The target, large ribosomal subunit protein uL23 from Mycolicibacterium smegmatis: ATITDPRDIILAPVISEKSYGLIEDNVYTFVVHPDSNKTQIKIAIEKIFDVKVDSVNTANRQGKRKRTRTGFGKRKSTKRAIVKLAAGSKPIDLFGAPA

The starting design, an 86-residue minibinder: SPEEEAEMRLRLLAFRRSSLKLRRLVRAGASEGELDRILFMMTLIYREIRASPFEEIKRELEEAVEEFGRDPDARSWFERFMREVQ

Predicted complex (target, then binder):
């Protein structure tokens, strides 16, 4: 089906001060396809970024209420994945990694 | 909101840094796989910023895209980027 391609599973990085601070702990946050599961997300991250994943936790996130008035309706609810890389894995370069 | 705007500026910074890194790595002969991973992240960030309401940040994003497109060494990668984003 449509969610077997790793690039259809990983939809966006979550870039904020909070998520940026977690990178030091090898923790990265992504917006992922809502129908994906932890195993699919792990495999997708490992394939896309050539890294080793220790664990994945997911969380659903409600769409912002304000945008429901613009004719879009509510932005679709999003699923986030909190991905911890295994010890010894190379980092994911989301931010133009330091030299 | 100021918080949302600050988050979009972090995304813009990430885009600019990734564009510079991509162009350096093209010149250094990096693998297509490594370059493709950088390009993928750039397309995701681009779409997220474009979907935002912050017009100044969107203008700065397009300036960064123009800078990417002016680099002759990365021309084929710029063309792939443009195809992916529209």
């Amino acid at each position: 089906a449509t969610i077997t391609d790793p690039r259809d599973i990983i939809l966006a990085p979550v870039i904020s001060e909070k998520s940026y601070g977690l990178i030091e702990d090898n923790v990265y946050t992504f917006v992922v396809h809502p129908d994906s599961n932890k195993t699919q997300i792990k495999i997708a991250i490992e394939k896309i970024f050539d890294v080793k994943v220790d664990s994945v936790n997911t969380a659903n996130r409600q769409g912002k209420r304000k945008r429901t008035r613009t004719g879009f309706g509510k932005r679709k609810s999003t699923k986030r994945a909190i991905v911890k890389l295994a010890a010894g894995s190379k980092p994911i370069d989301l931010f133009g990694a330091p030299a | 909101s100021p918080e949302e705007e600050a988050e979009m500026r972090l995304r813009l910074l990430a885009f600019r840094r990734s564009s510079l890194k991509l162009r350096r790595l093209v010149r250094a002969g990096a693998s297509e796989g490594e370059l493709d991973r950088i390009l993928f992240m750039m397309t995701l960030i681009y779409r997220e910023i474009r979907a935002s309401p912050f017009e100044e940040i969107k203008r700065e994003l397009e300036e960064a895209v123009e800078e990417f497109g002016r680099d002759p060494d990365a021309r084929s990668w710029f063309e792939r980027f443009m195809r992916e984003v529209q």

The site centered on a largely nonpolar surface formed by target Leu11 to Ile15, Ile48, Phe49, Leu94 and Phe95, bordered by charged residues such as Arg7 and Asp93. Binder helix 1 lay against target Ile15, Ser16 and the loop from Asp93 to Gly96, while helix 2 covered target Arg7, the strand from Leu11 to Pro13, Ile48 and Phe49.

All structures and outcomes here were predicted by computation, and none was measured in an experiment. Each design was made from, and compared with, the best one so far, called the baseline.

## Design 1: Arg37Ile, Phe40Tyr

Both edits fell in helix 2. Binder Arg37 had rested on target Ile48 and Phe49, near the like charge of Lys90, and binder Phe40 on target Arg7 and Ile48. The design ranked lower, and its placement on the target was uncertain. Isoleucine may have lacked arginine's reach, or the tyrosine hydroxyl may have suited the nonpolar contact poorly.

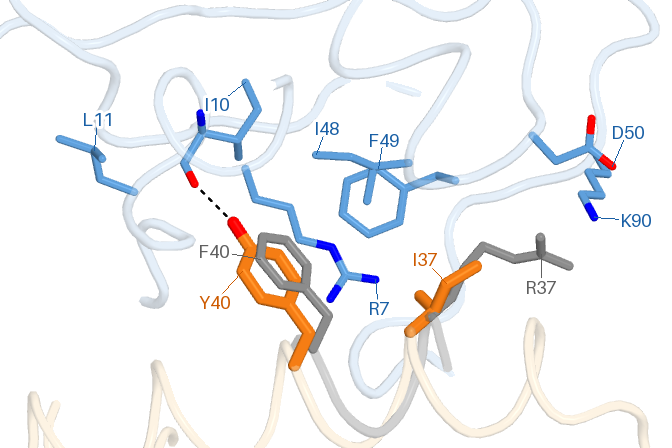
Binder edits Phe40Tyr and Arg37Ile, with old side chains in gray, new ones in orange, and target residues including Arg7, Ile48 and Phe49 in blue. Dashes in these pictures mark polar contacts in a single prediction; only those that persist from model to model count as bonds in the text.

## Design 2: Glu4Asp, Phe40Tyr, Ile45Ala

Phe40Tyr returned with edits to binder Glu4, which had no stable target partner, and Ile45, which had touched target Ile15. The design came out far behind in the prediction, and no reliable complex emerged. Trimming isoleucine to alanine plausibly removed useful nonpolar surface, adding to any cost of the tyrosine.

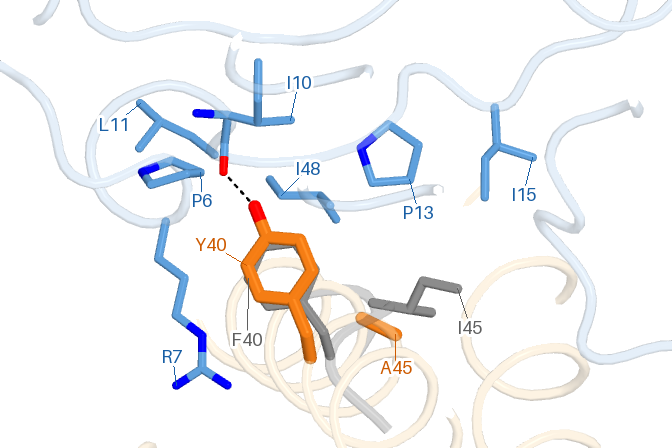
Binder Phe40Tyr and Ile45Ala with target Arg7, Pro13, Ile15 and Ile48.

## Design 3: Glu7Val, Arg11Phe, Asp36Tyr

Binder Glu7 had touched target Ser16, binder Arg11 had hydrogen-bonded to the backbone of target Ile15, and binder Asp36 had formed a salt bridge with target Arg7. Replacing them was computed to be unfavorable. The new contacts could not be trusted, but phenylalanine cannot donate that hydrogen bond and tyrosine cannot supply that charge, so either loss may have mattered.

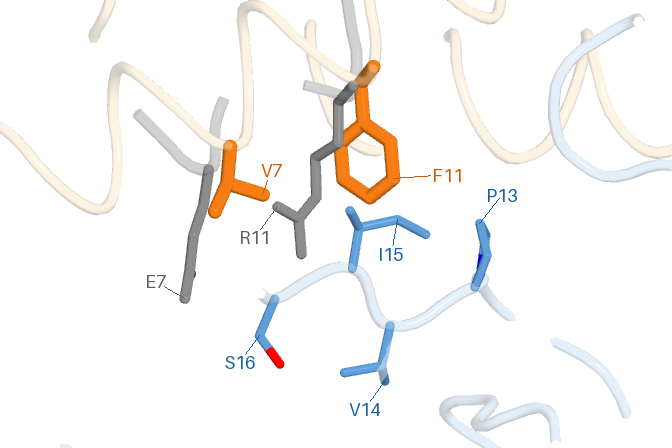
Binder Arg11Phe and Glu7Val with target Pro13 through Ser16.

## Design 4: Arg11Ser, Lys21Arg, Asp36Glu

Binder Arg11, on target Ile15, was shortened, while binder Lys21 and Asp36, paired with target Asp93 and Arg7 respectively, were lengthened without a change of charge. This design ranked lower. Arg21 kept its salt bridge, but Ser11 made no hydrogen bond and Glu36 only grazed its partner. Binder Met41 also left target Pro13 and Phe49. These losses may have outweighed new contacts with target Tyr20 and Lys64.

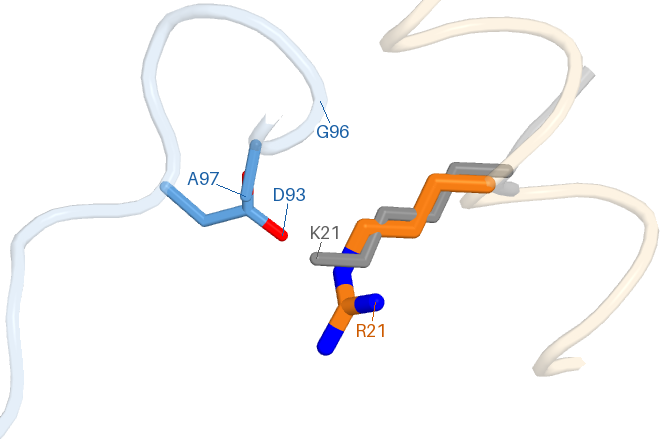
Binder Lys21Arg with target Asp93, Gly96 and Ala97.

## Design 5: Lys21Arg, Leu44Phe, Ile45Trp

Lys21Arg was joined by aromatic replacements in helix 2, where Leu44 had covered target Leu11, Ala12 and Pro13, and binder Ile45 had met target Ile15. The result ranked far lower, with no dependable binding geometry. The larger rings may have crowded the target strand, although the arginine could also have contributed.

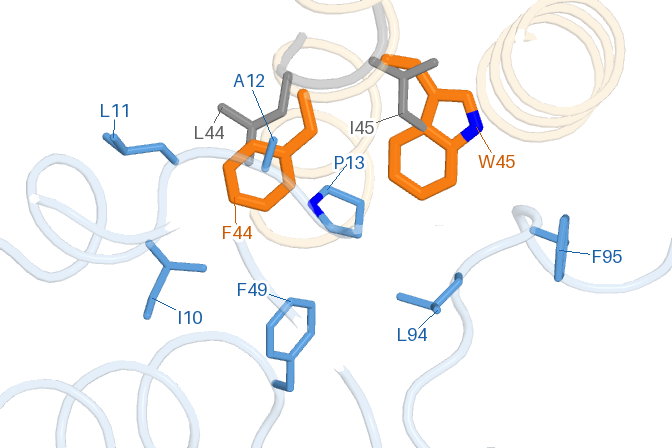
Binder Leu44Phe and Ile45Trp with target Leu11, Ala12, Pro13 and Leu94.

## Design 6: Arg11Ser, Asp36Glu, Glu63Arg

The binder's partners for target Ile15 and Arg7 were edited as in design 4, now alongside Glu63, a helix 3 residue without lasting target contact. The prediction came out about level, and the starting design remained the baseline. Ser11 and Glu36 only brushed their partners, and Arg63 found none. Comparison with design 4 suggested a cost for Lys21Arg there, though a benefit from Glu63Arg here could not be excluded.

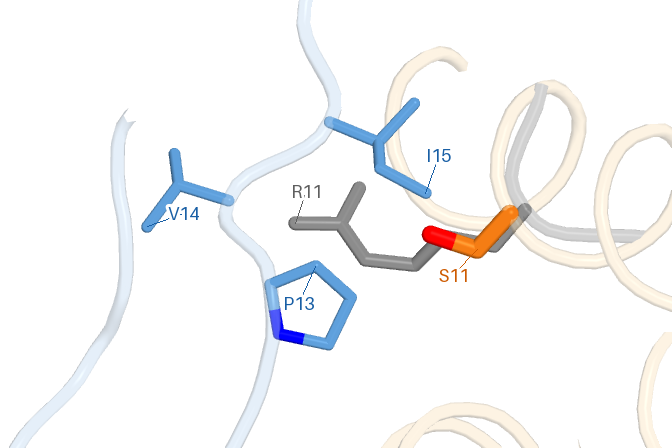
Binder Arg11Ser with target Pro13, Val14 and Ile15.

## Design 7: Glu7Trp, Met41Leu

Binder Glu7 had touched target Ser16, and binder Met41 had lain against target Pro13, Phe49 and Leu94. The design came out ahead in the prediction and became the baseline. Trp7 spread across target Ile15, Ser16, Glu17 and Tyr20, and binder Leu10 shifted onto target Ile15 and Tyr20. Leu41 retained only target Leu94. Broader packing by helix 1 was a plausible reason, but the leucine's share was not separated.

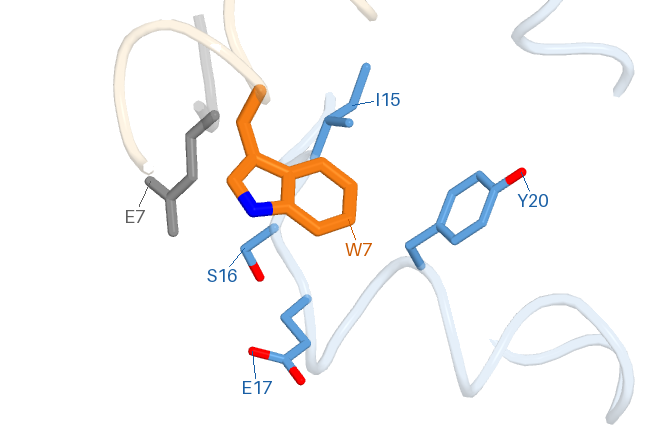
Binder Glu7Trp with target Ile15, Ser16, Glu17 and Tyr20.

## Design 8: Glu3Asp, Arg11Tyr, Leu13Phe

In helix 1, Glu3 had sat near the like charge of target Glu17, binder Arg11 had bonded to the backbone of target Ile15, and binder Leu13 had no regular partner. The design ranked higher, and all three edits were carried forward.

Tyr11 lay along target Pro13, Val14 and Ile15, hydrogen-bonding to the backbone at Pro13 and Ile15. Binder Phe13 reached target Phe95, and binder Asp3 avoided the close negative charge. Any of these may have helped. Tyrosine seemed well matched, offering a ring to nonpolar side chains and a hydroxyl to exposed backbone.

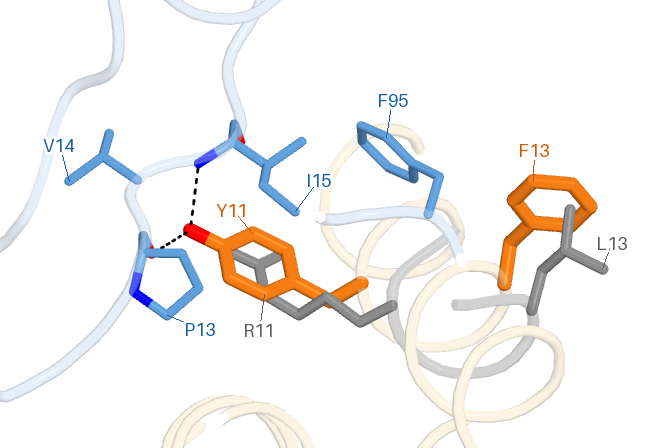
Binder Arg11Tyr and Leu13Phe with target Pro13, Val14, Ile15 and Phe95.

## Design 9: Arg17Gly, Ile45Leu, Ser76Glu

Binder Arg17 had hydrogen-bonded to the backbone of target Phe95 and Gly96, binder Ile45 had rested on target Pro13, and Ser76 in helix 4 had no stable contact. The edits were computed to be strongly unfavorable, and the binder could not be placed reliably. Glycine removes the side chain and tends to loosen a helix, so it was a likely contributor.

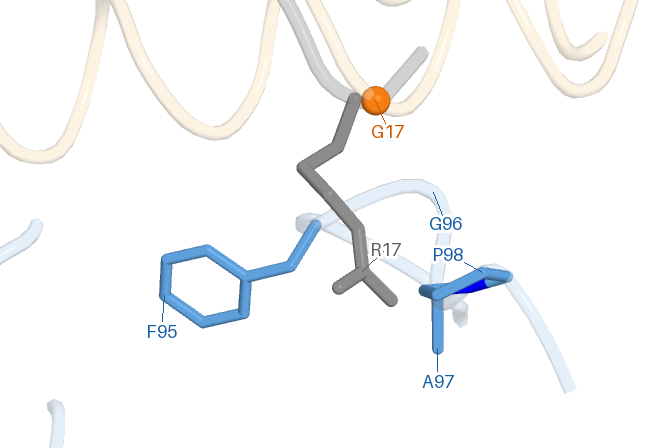
Binder Arg17Gly with target Phe95 through Pro98.

## Design 10: Arg24Met, Asp36Gln, Phe40Gln

Binder Arg24 had skimmed target Pro98 and Ala99. Binder Asp36 and Phe40 had both engaged target Arg7, by charge and by packing, and the ring had also met target Ile48. The design ranked far lower and gave no trustworthy arrangement. Glutamine offers neither a negative charge nor an aromatic face, which probably undermined the contacts around target Arg7.

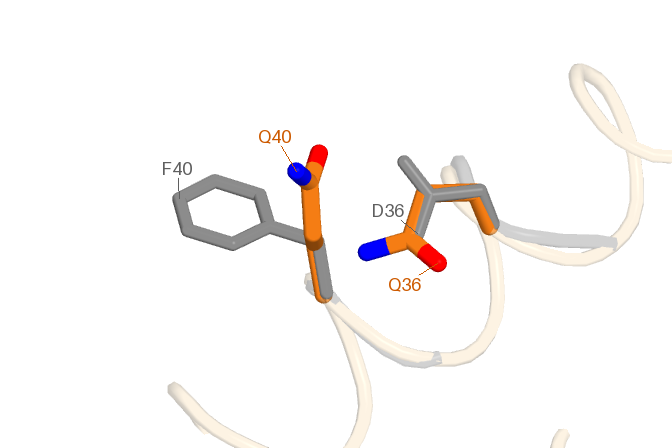
Binder Phe40Gln and Asp36Gln, with the old binder laid onto the new pose and no target residue drawn.

## Design 11: Arg17Gly, Ser18His, Glu60Gln

Binder Arg17 again gave up the side chain that had met target Phe95 and Gly96. Its neighbor Ser18 had grazed target Leu94 and Gly96, while Glu60 in helix 3 had no consistent partner. The design fell far behind in the prediction.

His18 hydrogen-bonded to the backbone of target Asp93, Leu94 and Gly96, but Gly17 scarcely reached that loop. Added contacts thus did not ensure a better rank, perhaps because losing the arginine or loosening the helix cost more.

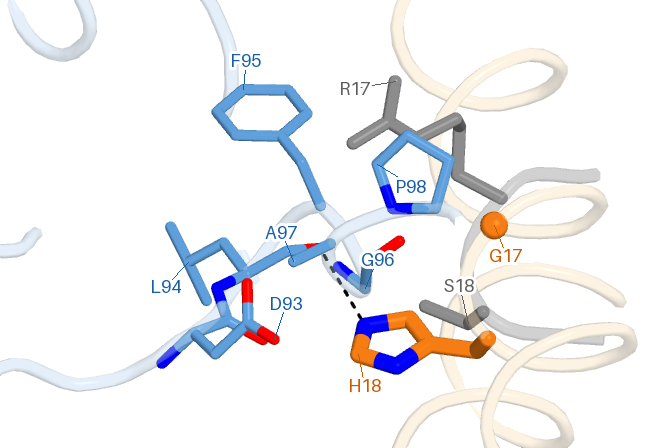
Binder Ser18His and Arg17Gly with target Asp93 through Pro98.

## Design 12: Tyr11Ser, Lys21Arg, Leu41Met

Binder Tyr11 had spanned target Pro13 to Ile15, binder Lys21 had paired with target Asp93, and binder Leu41 had touched target Leu94. The combination ranked far lower, leaving the geometry uncertain. Serine at position 11 had been tolerated in design 6, but here it displaced a tyrosine with broader contacts, so there was probably more to lose. The other edits may have added to the cost.

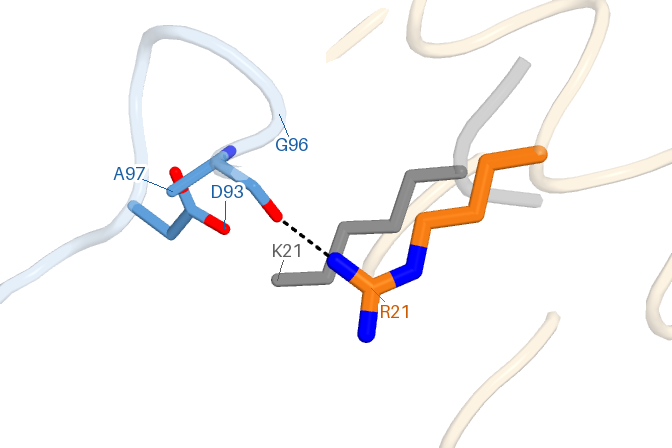
Binder Lys21Arg with target Asp93, Gly96 and Ala97.

## Design 13: Leu10Val, Arg17Tyr, Arg24Ile

Binder Leu10 had nestled against target Ile15, Tyr20 and Phe95. Farther along helix 1, Arg17 had bonded to the backbone of target Phe95 and Gly96, and binder Arg24 had brushed the target's tail. These edits were computed to be highly unfavorable, with no credible complex to inspect. Valine and isoleucine, branched close to the backbone, may have weakened the helix, and tyrosine may not have reproduced arginine's hydrogen bonds.

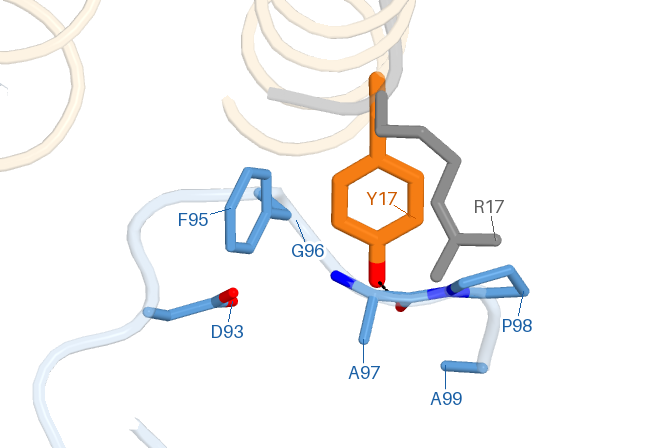
Binder Arg17Tyr with target Asp93 and Phe95 through Ala99.

## Design 14: Trp7Glu, Phe13Leu, Lys58Arg

Binder Trp7, which had covered target Ile15 to Glu17 and Tyr20, and binder Phe13, on target Phe95, reverted to their starting residues. Lys58 in helix 3 had lacked a stable contact. The design ranked higher and became the baseline.

Glu7 touched target Ser16 and formed a salt bridge with target Lys64, while Leu13 still reached target Phe95. Arg58 lay against target Arg67 despite their like charges, as flat arginine groups sometimes do. Engaging this basic loop may have explained the gain. Neither aromatic residue proved necessary, although each had arrived in an improved design.

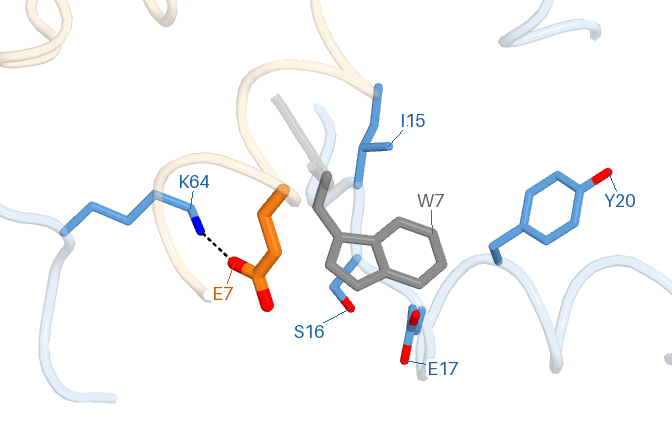
Binder Trp7Glu with target Ile15, Ser16, Glu17, Tyr20 and Lys64.

## Design 15: Tyr11Met, Glu48Asp

Binder Tyr11 had hydrogen-bonded to the backbone of target Pro13 and Ile15. Glu48 in helix 2 had touched target Ala12 and paired with target Lys66. The design came out far behind in the prediction. Met11 packed against the tyrosine's partners without hydrogen bonds, whereas Asp48 kept its salt bridge and added one to target Lys64. The lost backbone bonds therefore seemed the likelier cause.

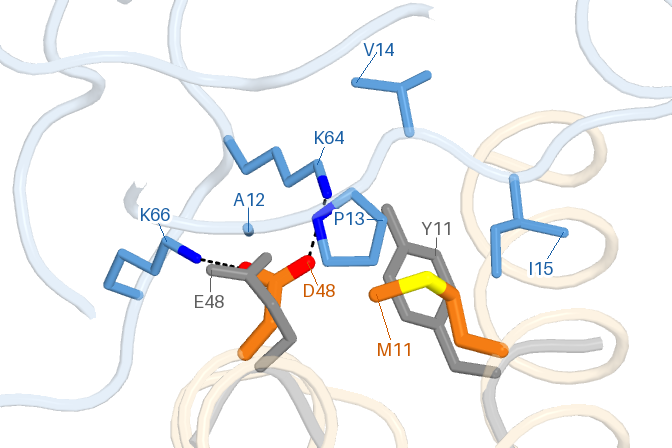
Binder Tyr11Met and Glu48Asp with target Ala12, Pro13, Ile15, Lys64 and Lys66.

## Design 16: Arg17Thr, Arg24Tyr, Glu48Asp

Glu48Asp, opposite target Ala12 and Lys66, recurred with edits to binder Arg17, bonded to target Phe95, and binder Arg24, which had skimmed target Gly96 to Pro98. The result ranked far lower. Thr17 kept the backbone hydrogen bond, but Tyr24 found no partner and Asp48 made no salt bridge this time. Helix 1 also lost packing at positions 7, 13 and 21, suggesting a poorer fit even though binder Glu4 picked up target Lys66.

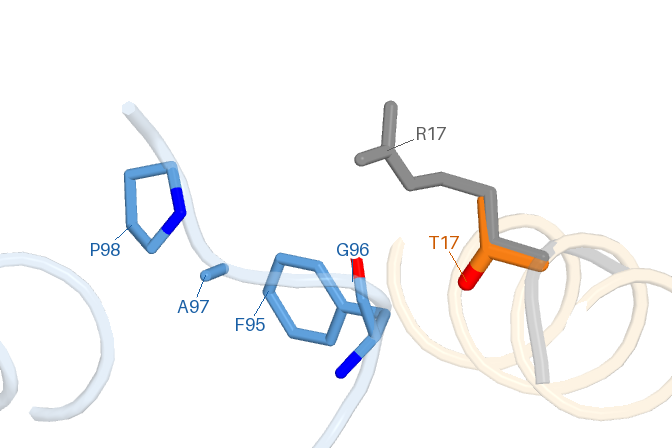
Binder Arg17Thr with target Phe95 through Pro98.

## Design 17: Phe40Trp, Glu48Phe, Ala51Trp

Binder Phe40 had rested on target Arg7, Ile48 and Phe49, binder Glu48 had paired with target Lys66, and binder Ala51 had shared a backbone-to-backbone hydrogen bond with target Arg67. Enlarging all three was computed to be strongly unfavorable. Trp40 exchanged target Phe49 for Ile10, binder Phe48 kept only target Ala12, and Trp51 had no lasting contact. Losing those links to the basic loop probably contributed.

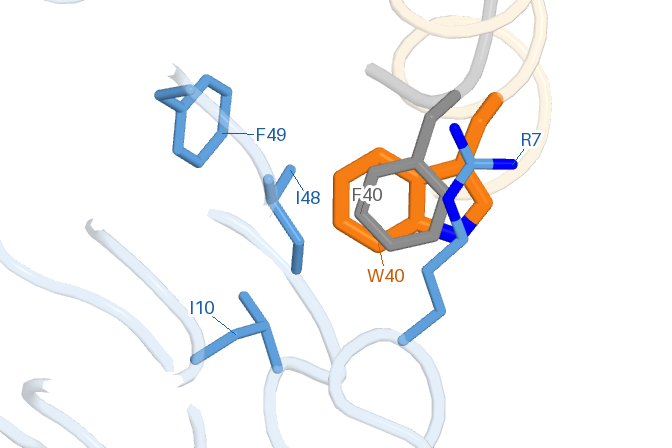
Binder Phe40Trp with target Arg7, Ile10, Ile48 and Phe49.

## The final design and its lessons

Design 14 was the best overall and ranked far higher than the start, with a confidently predicted interface. It retained Glu3Asp, Arg11Tyr, Met41Leu and Lys58Arg.

Its sequence: SPDEEAEMRLYLLAFRRSSLKLRRLVRAGASEGELDRILFLMTLIYREIRASPFEEIRRELEEAVEEFGRDPDARSWFERFMREVQ

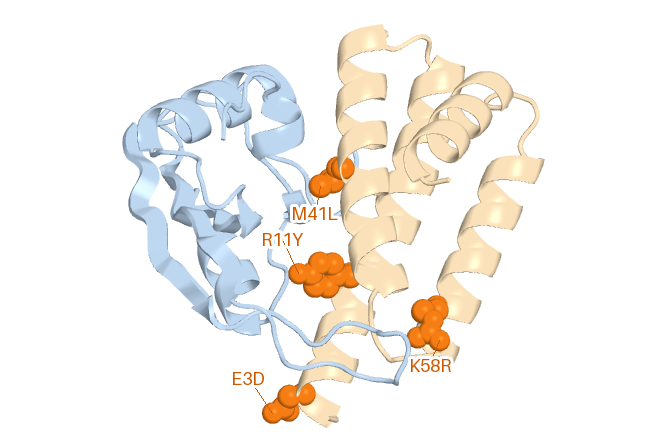
The whole final complex, with the target in pale blue, the binder in pale orange, and side chains that differ from the start as orange spheres.

The predictions favored a nonpolar center of moderately sized side chains. Binder Leu10 met target Ile15, binder Leu13 and Ala14 met target Phe95, and binder Leu41, Leu44 and Ile45 covered target Leu94 and the strand ending at Pro13. Binder Phe40 and the long side chain of Arg37 lay over target Ile48 and Phe49.

They also favored hydrogen bonds to exposed target backbone, from tyrosine at binder position 11 and arginine at 17, and complementary charges around the edge. Binder Glu7, Lys21, Asp36 and Glu48 paired with target Lys64, Asp93, Arg7 and Lys66, respectively, while the binder's small Ala51 and long Arg58 engaged target Arg67.

Because edits came in groups, the warnings applied most firmly to combinations. The predictions disfavored designs that replaced binder Tyr11, Arg17 or Phe40, resized Ile45, or loaded helix 2 with larger rings. Even the conservative Lys21Arg and Glu48Asp appeared only in designs that ranked lower, suggesting that a side chain here needed a suitable length and shape as well as a matching charge.